Q: What is the target, and where does the binder sit on it?

A: It is an ACB domain-containing protein from Eumetazoa, possibly just one domain of it. The binder, an antibody Fv, is modelled against a mostly helical surface and an adjoining loop, where hydrophobic side chains lie among polar groups and several lysines. All structures and binding outcomes here come from prediction, not measurement.

Q: The target sequence is: MEEEFKSAVDKINNLASKPSNEDLLEIYGLYKQATVGDCNTDRPGFFDQKNRAKWDSWNSKKGMSTEEAKQAYIKKANSL

The starting design is: VH: EVKLQESGGGLVQPGGSLKLSCATSGFDLDFFPMYWVRQTPEKRLEWVAYIGLFNVGIYYPDTVKGRFTISRDNAKNTLYLQMSRLKSEDTAMYYCARKLVGGALEYWGQGTTVTVSS VL: DIVLTQSPSSLSASLGDTITITCHASQNNLAASSWYQQKPGNIPKLLIYKASTLQTGVPSRFSGSGSGTGFTLTISSLQPEDIATYYCQQGEGPRLTFGGGTKLEIK

Backbone model:
Amino acid sequence: MEEEFKSAVDKINNLASKPSNEDLLEIYGLYKQATVGDCNTDRPGFFDQKNRAKWDSWNSKKGMSTEEAKQAYIKKANSL
Amino acid sequence: EVKLQESGGGLVQPGGSLKLSCATSGFDLDFFPMYWVRQTPEKRLEWVAYIGLFNVGIYYPDTVKGRFTISRDNAKNTLYLQMSRLKSEDTAMYYCARKLVGGALEYWGQGTTVTVSS
Amino acid sequence: DIVLTQSPSSLSASLGDTITITCHASQNNLAASSWYQQKPGNIPKLLIYKASTLQTGVPSRFSGSGSGTGFTLTISSLQPEDIATYYCQQGEGPRLTFGGGTKLEIK
Repeated sequence: MEEEFKSAVDKINNLASKPSNEDLLEIYGLYKQATVGDCNTDRPGFFDQKNRAKWDSWNSKKGMSTEEAKQAYIKKANSL
Repeated sequence: EVKLQESGGGLVQPGGSLKLSCATSGFDLDFFPMYWVRQTPEKRLEWVAYIGLFNVGIYYPDTVKGRFTISRDNAKNTLYLQMSRLKSEDTAMYYCARKLVGGALEYWGQGTTVTVSS
Repeated sequence: DIVLTQSPSSLSASLGDTITITCHASQNNLAASSWYQQKPGNIPKLLIYKASTLQTGVPSRFSGSGSGTGFTLTISSLQPEDIATYYCQQGEGPRLTFGGGTKLEIK
């Protein structure tokens, strides 16, 4: 699991083409859930739309275990 | 349009410290792996720091590991290189660069010169 | 780490010539092979990535090819603005290796 997760992280940083912003936000949320756990910060202010989108992706993974988040990350990374 | 601009270089004594900045614009810094690459006086190119998407995967070559720290502030669109315990062999032009694919560096900044001399 | 040998280290040619610069890598990884141009006093500029894909805005007289552990940069119809040092590079990341460079001069 840890080796496979680390490999998936490396794969994302070495993709042949840039993923869509939607895919990048999903990957961000899964990564934060896998390494930090449930979202534990306040939602960024309305005028910070870039950071709000990242926060929303992470927060939407609330309740997913570390194991589940790593597996979902690996699956998403392989689909890209 | 993509722009990268380094700053913070200068003359420093051996053992000293220096922090380089790379101001970025025209893209979302969060969504690209970034490098610091240096060009020595002998014109050799070598990478010295890597930071992946969302600050994931931070790596250094052994020559600078433990002395250099890459970071970025995505809200300010700025990449940093903190250099400590500098040696004469760290004398170089330092570039920030945006990774494309397969290790290719699509955009480079103008560079900032670091000179380590007593 | 990848060992990358670039040759020649310098090259003198005439306008209109076709020239070739070669890199040999210790590993077969053409998908992670790139070429850069650095004109005198300027910063490096990406020319070719994935061994043969031309970067946007690069003239078609530049081309790349490769087989196994060898990959080449070819410049046809050499122009005065092609005076530069050329570097090959290999590595998917984070670890990258650059060639020693080829200084191209016009006779």

How do they meet?

A: Numbering runs sequentially along each chain, without an antibody scheme. Binder residues are marked VH or VL, and unmarked ones are the target's. Initially, VH D28 and VH D30 form salt bridges with K50 and K54. VH F31, VH F54 and VH V56 cover a patch made of V9, L24, L25, Y28 and Y31, while VH K99 hydrogen-bonds to N13 and N14.

Q: VL G93, in CDR-L3, only grazes N14. What does VL G93->R do?

A: Predicted affinity is about the same, so the starting design remains the running best. The arginine forms a salt bridge with D10 and rests against N13. The cost of desolvating and ordering it may offset those gains.

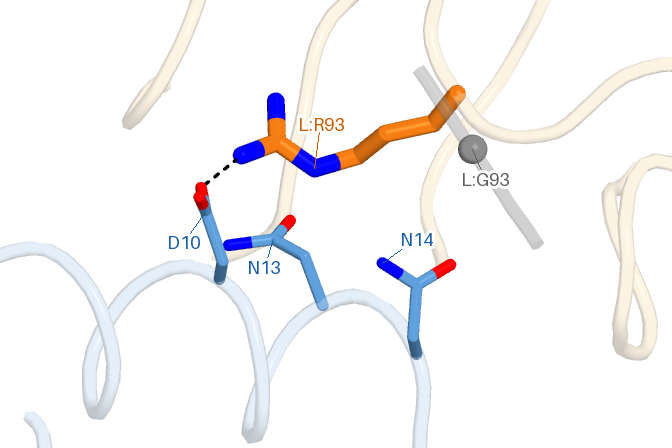
VL G93->R near D10, N13 and N14, with the old side chain gray, the new one orange and target residues blue. These views use one predicted model apiece and draw its polar contacts as dashes; a bond that most other predictions lack is treated as absent in the text.

Q: VH V56, in CDR-H2, lies against V9 and Y31. What about VH V56->A?

A: This substitution is predicted to strengthen binding greatly, and the mutant becomes the running best. Alanine still touches Y31 and its backbone hydrogen-bonds to N13, although VH L53 loses its packing there. A smaller side chain probably lets the loop settle closer to the helix.

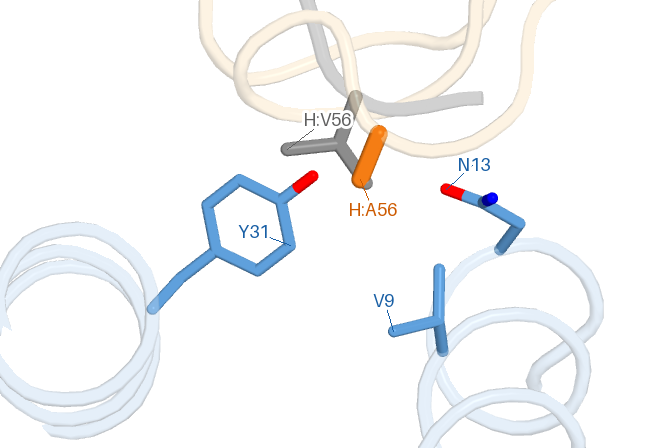
VH V56->A with V9, N13 and Y31.

Q: VH P33, in CDR-H1, now just brushes N13. How does VH P33->V fare?

A: It comes out ahead in the prediction and is carried forward. Valine makes fuller contact with N13, which seems to outweigh VH L53 losing I12 and VH F54 losing L24.

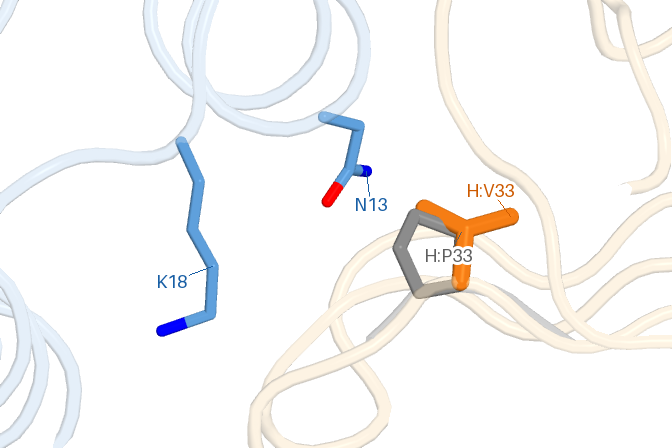
VH P33->V with N13 and K18.

Q: VH D30, in the same loop, has a salt bridge to K54. What happens with VH D30->A?

A: Predicted affinity is lower, so the aspartate stays. Alanine hardly reaches K54, and the missing charge pair is the likely cost.

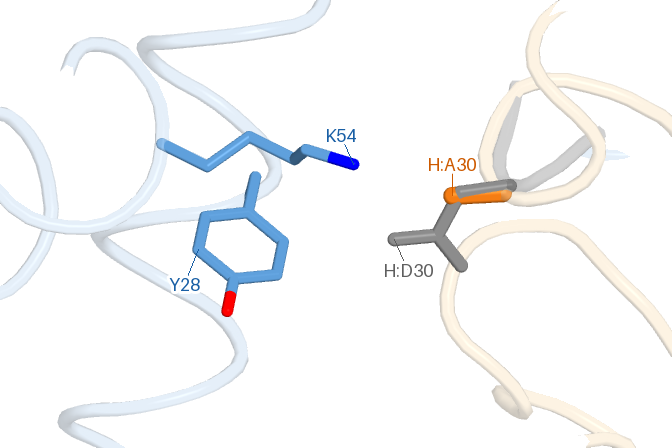
VH D30->A with Y28 and K54.

Q: VH V33 and VH L53 both lean on N13, the latter also bonding to it through its CDR-H2 backbone. What of VH V33->A/L53->R?

A: The mutant comes out far behind in the prediction and is dropped. Alanine has no lasting target contact. Arginine keeps the N13 bond, adds one to the I12 backbone and lies along I12, P19 and L24. Elsewhere, VH F54 regains L24 and VH E106 pairs with K18, but VH F32 leaves K18 and VH Y59 loses a hydrogen bond to D10. Losing the valine's packing may matter, though this pair cannot separate the two substitutions.

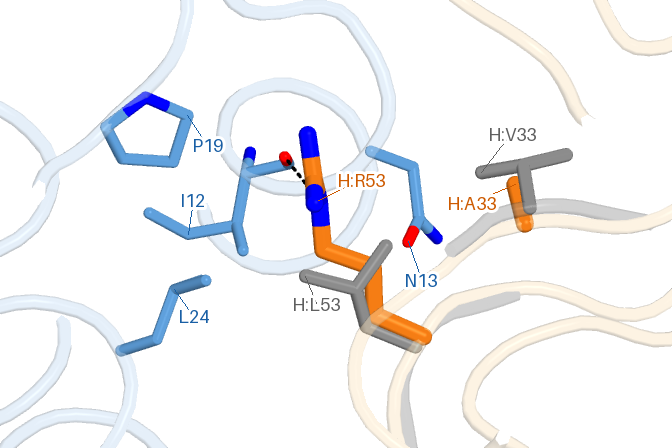
VH V33->A/L53->R with I12, N13, P19 and L24.

Q: VH F54, in CDR-H2, sits against I27, Y28 and Y31. What follows from VH F54->G?

A: It is predicted to weaken binding greatly, and the running best stands. Glycine retains only a faint touch on Y31, probably leaving this hydrophobic patch uncovered and the loop looser.

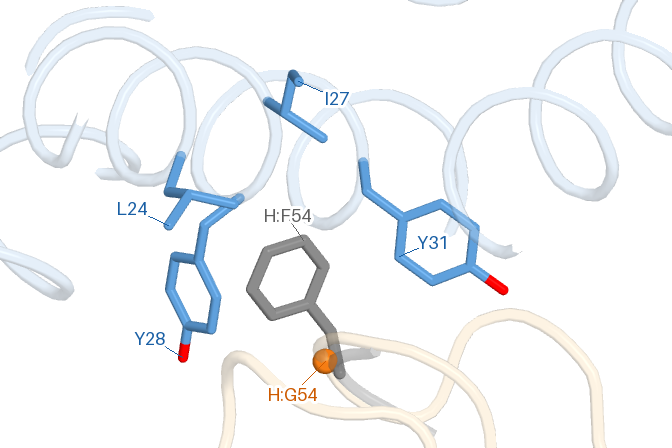
VH F54->G with L24, I27, Y28 and Y31.

Q: VH Y50, also in CDR-H2, skims N13 and N14. And VH Y50->N?

A: The prediction is essentially level, so tyrosine stays. Asparagine makes no persistent contact, while VH Y59 gains packing against D10 and VL K50 a hydrogen bond to the A16 backbone. The ring apparently contributes little in this design.

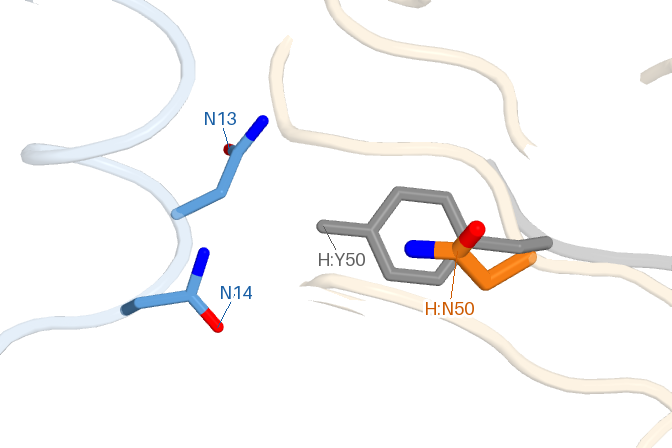
VH Y50->N with N13 and N14.

Q: VH D28, in CDR-H1, now rests on K50 and forms its salt bridge with K54. What does VH D28->L do?

A: It is predicted to weaken binding and is not kept. Leucine preserves the K50 contact but cannot pair with K54, suggesting that packing alone is not enough beside these lysines.

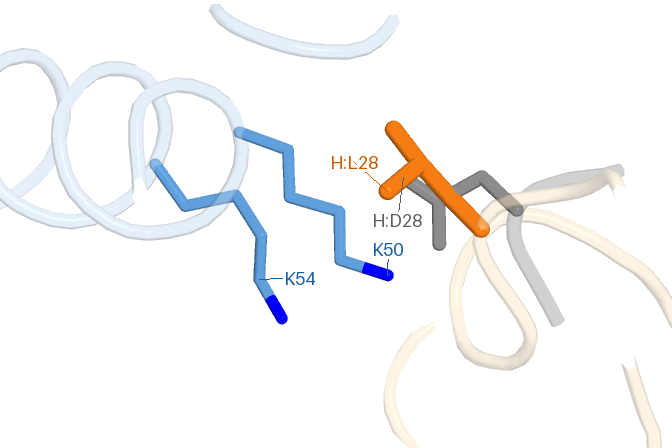
VH D28->L with K50 and K54.

Q: VL A32, in CDR-L1, has no consistent contact with the target. How about VL A32->S?

A: Predicted affinity barely moves, and the running best is unchanged. Serine does not engage the target either, so its hydroxyl presumably has no partner there.

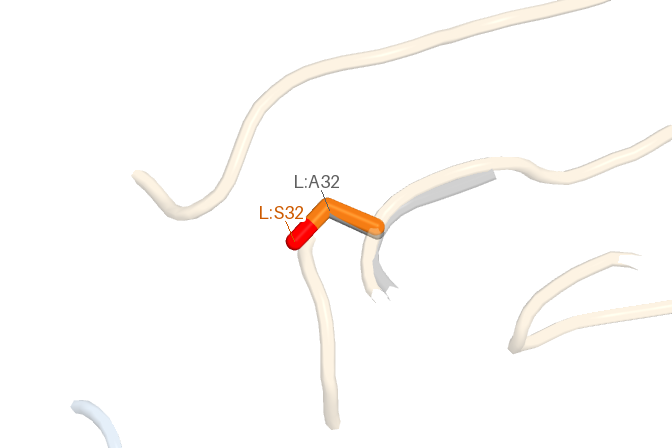
VL A32->S, with no target residue near enough to draw.

Q: VH G102, in CDR-H3, also lacks a stable contact. What happens with VH G102->L?

A: Predicted affinity is higher, making this the running best. Leucine nestles against L15 and A16, and its backbone hydrogen-bonds to that of L15. VH Y50 gains a bond to N14 as VH K99 loses one, and VL K50 bonds to the A16 backbone. The benefit plausibly comes from holding the target's loop by both packing and backbone pairing.

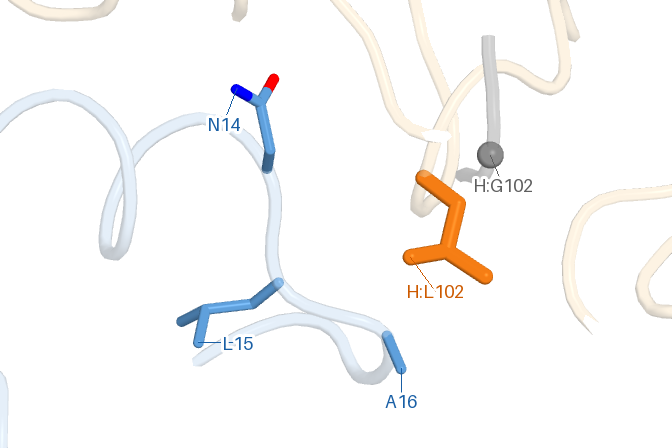
VH G102->L with N14, L15 and A16.

Q: VH G57, in CDR-H2, lightly touches V9. How does VH G57->P fare?

A: It comes out behind in the prediction, so glycine stays. Proline only grazes V9, D10 and N13. VH L53 gains packing against N13, but VH A56 loses its N13 bond and Y31 contact, and VH Y59 its bond to K6. The rigid ring may distort the loop.

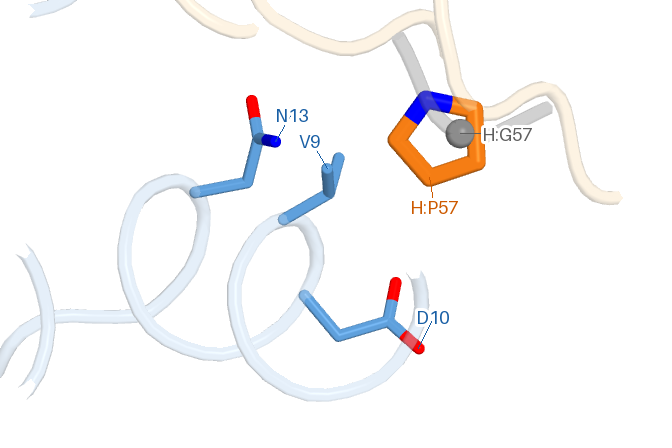
VH G57->P with V9, D10 and N13.

Q: VH A56 touches Y31 and bonds to N13 through its backbone. What about VH A56->F?

A: Predicted affinity is far lower, and alanine is retained. Phenylalanine keeps both contacts and reaches Y28, while VH L53 gains packing against I12 and N13, and VH N77 a bond to K50. However, VH F54 loses I27 and Y31, and VH Y59 its bond to K6. The large ring seems to crowd a spot where even valine was too bulky.

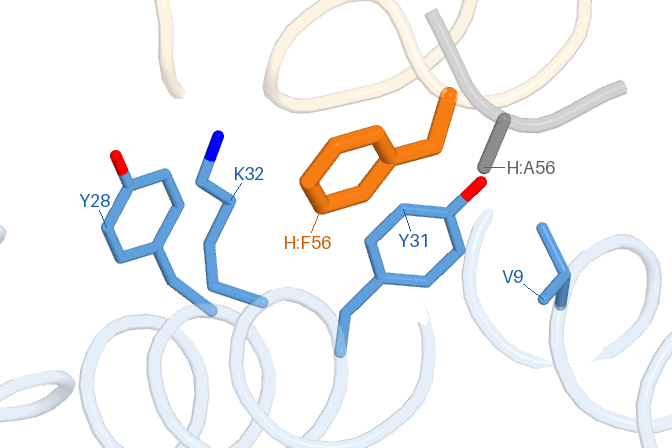
VH A56->F with V9, Y28, Y31 and K32.

Q: Returning to VH D28, which contacts K50 and pairs with K54, what does VH D28->H give?

A: This mutant falls behind in the prediction and is set aside. Histidine still lies against K50, but the salt bridge disappears, as does the bond from VH Y59 to K6. Together with the leucine result, this points to a need for negative charge.

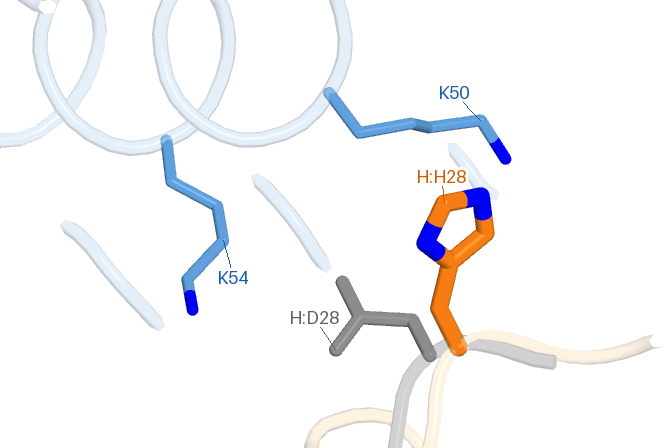
VH D28->H with K50 and K54.

Q: VH G57 brushes V9, while nearby VH Y59 hydrogen-bonds to K6 and D10 and rests on D10. What of VH G57->T/Y59->K?

A: The pair is predicted to weaken binding, and neither is kept. Threonine hydrogen-bonds to N13, but VH A56 loses its own bond there, and lysine holds none of the tyrosine's contacts. Either substitution, or both, could be responsible.

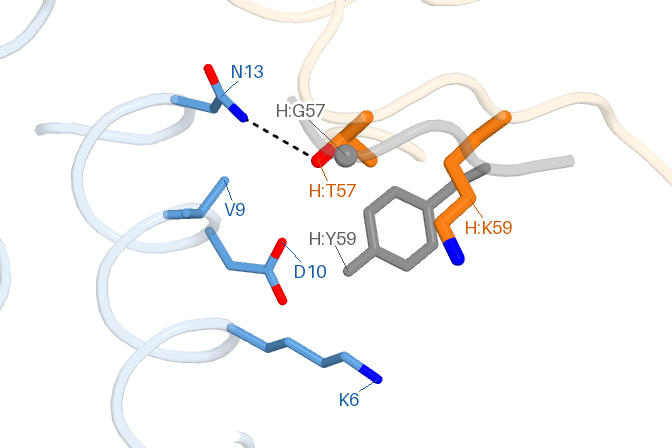
VH G57->T/Y59->K with K6, V9, D10 and N13.

Q: VH Y50 now bonds to N14, and VH F54 covers I27, Y28 and Y31. How does VH Y50->H/F54->I do?

A: It comes out ahead in the prediction, and both substitutions enter the running best. Isoleucine covers the same residues, while histidine just skims N13. VH K99 regains its bond to N14, and VH R98 comes near the similarly charged K18. Isoleucine may fit the patch more comfortably, but the contacts do not clearly explain the gain, and neither substitution can take sole credit.

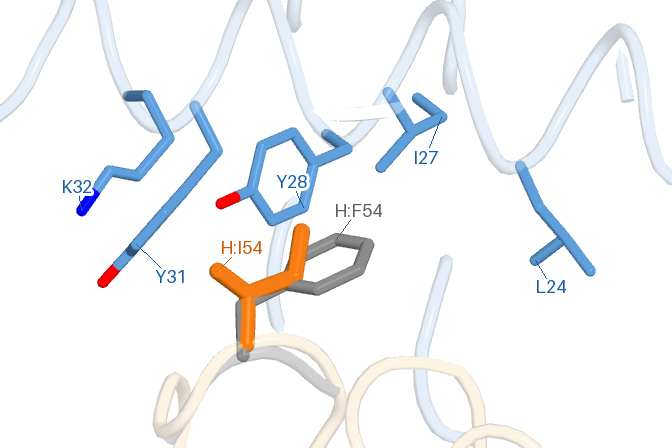
VH F54->I with L24, I27, Y28, Y31 and K32.

Q: VH L53 now has only its backbone bond to N13. What does VH L53->R do alone?

A: Predicted affinity is about unchanged, so leucine stays. Arginine keeps that bond, adds one to the I12 backbone and touches L24. VH L100 and VH V101 replace VH F32 against K18, VH R98 is no longer near that lysine, and VL K50 loses packing against A16. These shifts may cancel. The result hints that VH V33->A drove the earlier double mutant's decline, although the surrounding design has since changed.

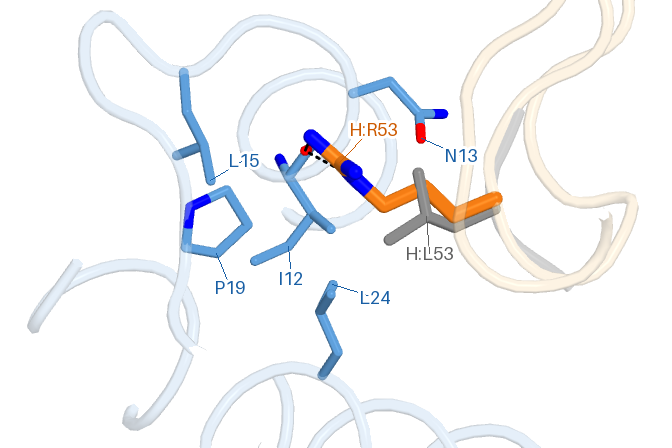
VH L53->R with I12, N13, L15, P19 and L24.

Q: VH G57 makes glancing contact with V9 and N13. What happens with VH G57->L?

A: Predicted affinity is lower, and the running best holds. Leucine presses against V9, D10 and N13, but VH Y59 loses its hold on D10 and VH A56 its bond to N13. Every mutant replacing this glycine loses that bond, so glycine probably permits the loop shape that makes it.

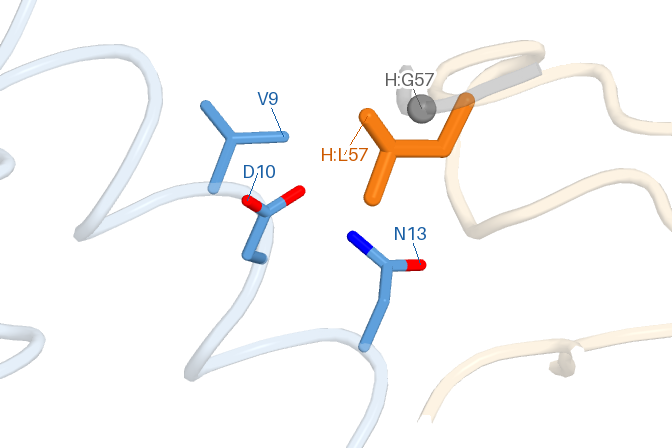
VH G57->L with V9, D10 and N13.

Q: VH A56 now contacts V9 and Y31 and bonds to N13. With VH I54 nearby, how does VH A56->F fare?

A: It is again predicted to weaken binding greatly and is discarded. Phenylalanine keeps the same partners, so the contacts do not explain the drop. Strain in a tight space would fit the results for both valine and phenylalanine.

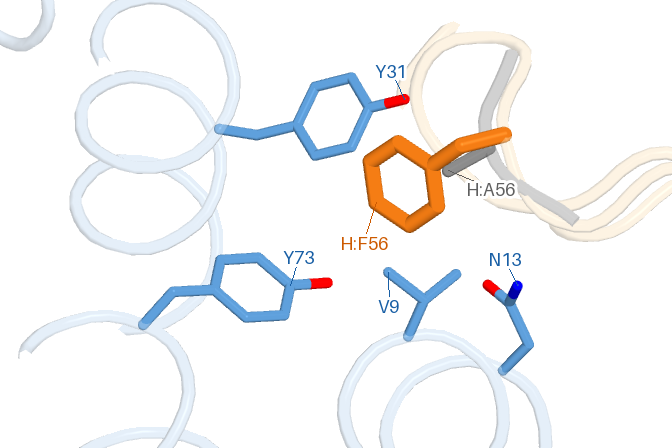
VH A56->F with V9, N13, Y31 and Y73.

Q: Which design is best overall?

A: The one carrying VH P33->V/Y50->H/F54->I/V56->A/G102->L, with VL unchanged. It comes out far ahead of the start in the prediction, and its interface is modelled with confidence.

Its sequence is: VH: EVKLQESGGGLVQPGGSLKLSCATSGFDLDFFVMYWVRQTPEKRLEWVAHIGLINAGIYYPDTVKGRFTISRDNAKNTLYLQMSRLKSEDTAMYYCARKLVLGALEYWGQGTTVTVSS VL: DIVLTQSPSSLSASLGDTITITCHASQNNLAASSWYQQKPGNIPKLLIYKASTLQTGVPSRFSGSGSGTGFTLTISSLQPEDIATYYCQQGEGPRLTFGGGTKLEIK

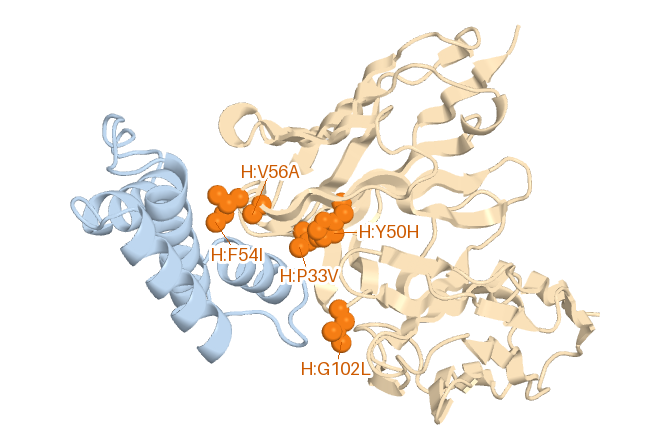
The whole final complex, with the target pale blue, the binder pale orange and side chains that differ from the start as orange spheres.

Q: What does this target want from a binder?

A: The predictions favor a substantial hydrophobic side chain at VH 54 against I27, Y28 and Y31, alongside VH F31 over L24 and L25. Next to that they favor small residues, alanine at VH 56 and glycine at VH 57, which appear to let the backbone bond to N13. Valine suits VH 33 against N13, and leucine suits VH 102 along the loop from N14 to A16. Aspartates are favored at VH 28 and VH 30, facing K50 and K54, while VH Y59 and VH K99 supply hydrogen bonds to D10, N13 and N14.

They disfavor bulk at VH 56, replacing glycine at VH 57, stripping the side chain from VH 54 and removing either negative charge. Extra contacts alone, like those of arginine at VL 93 or VH 53, bring no clear predicted gain.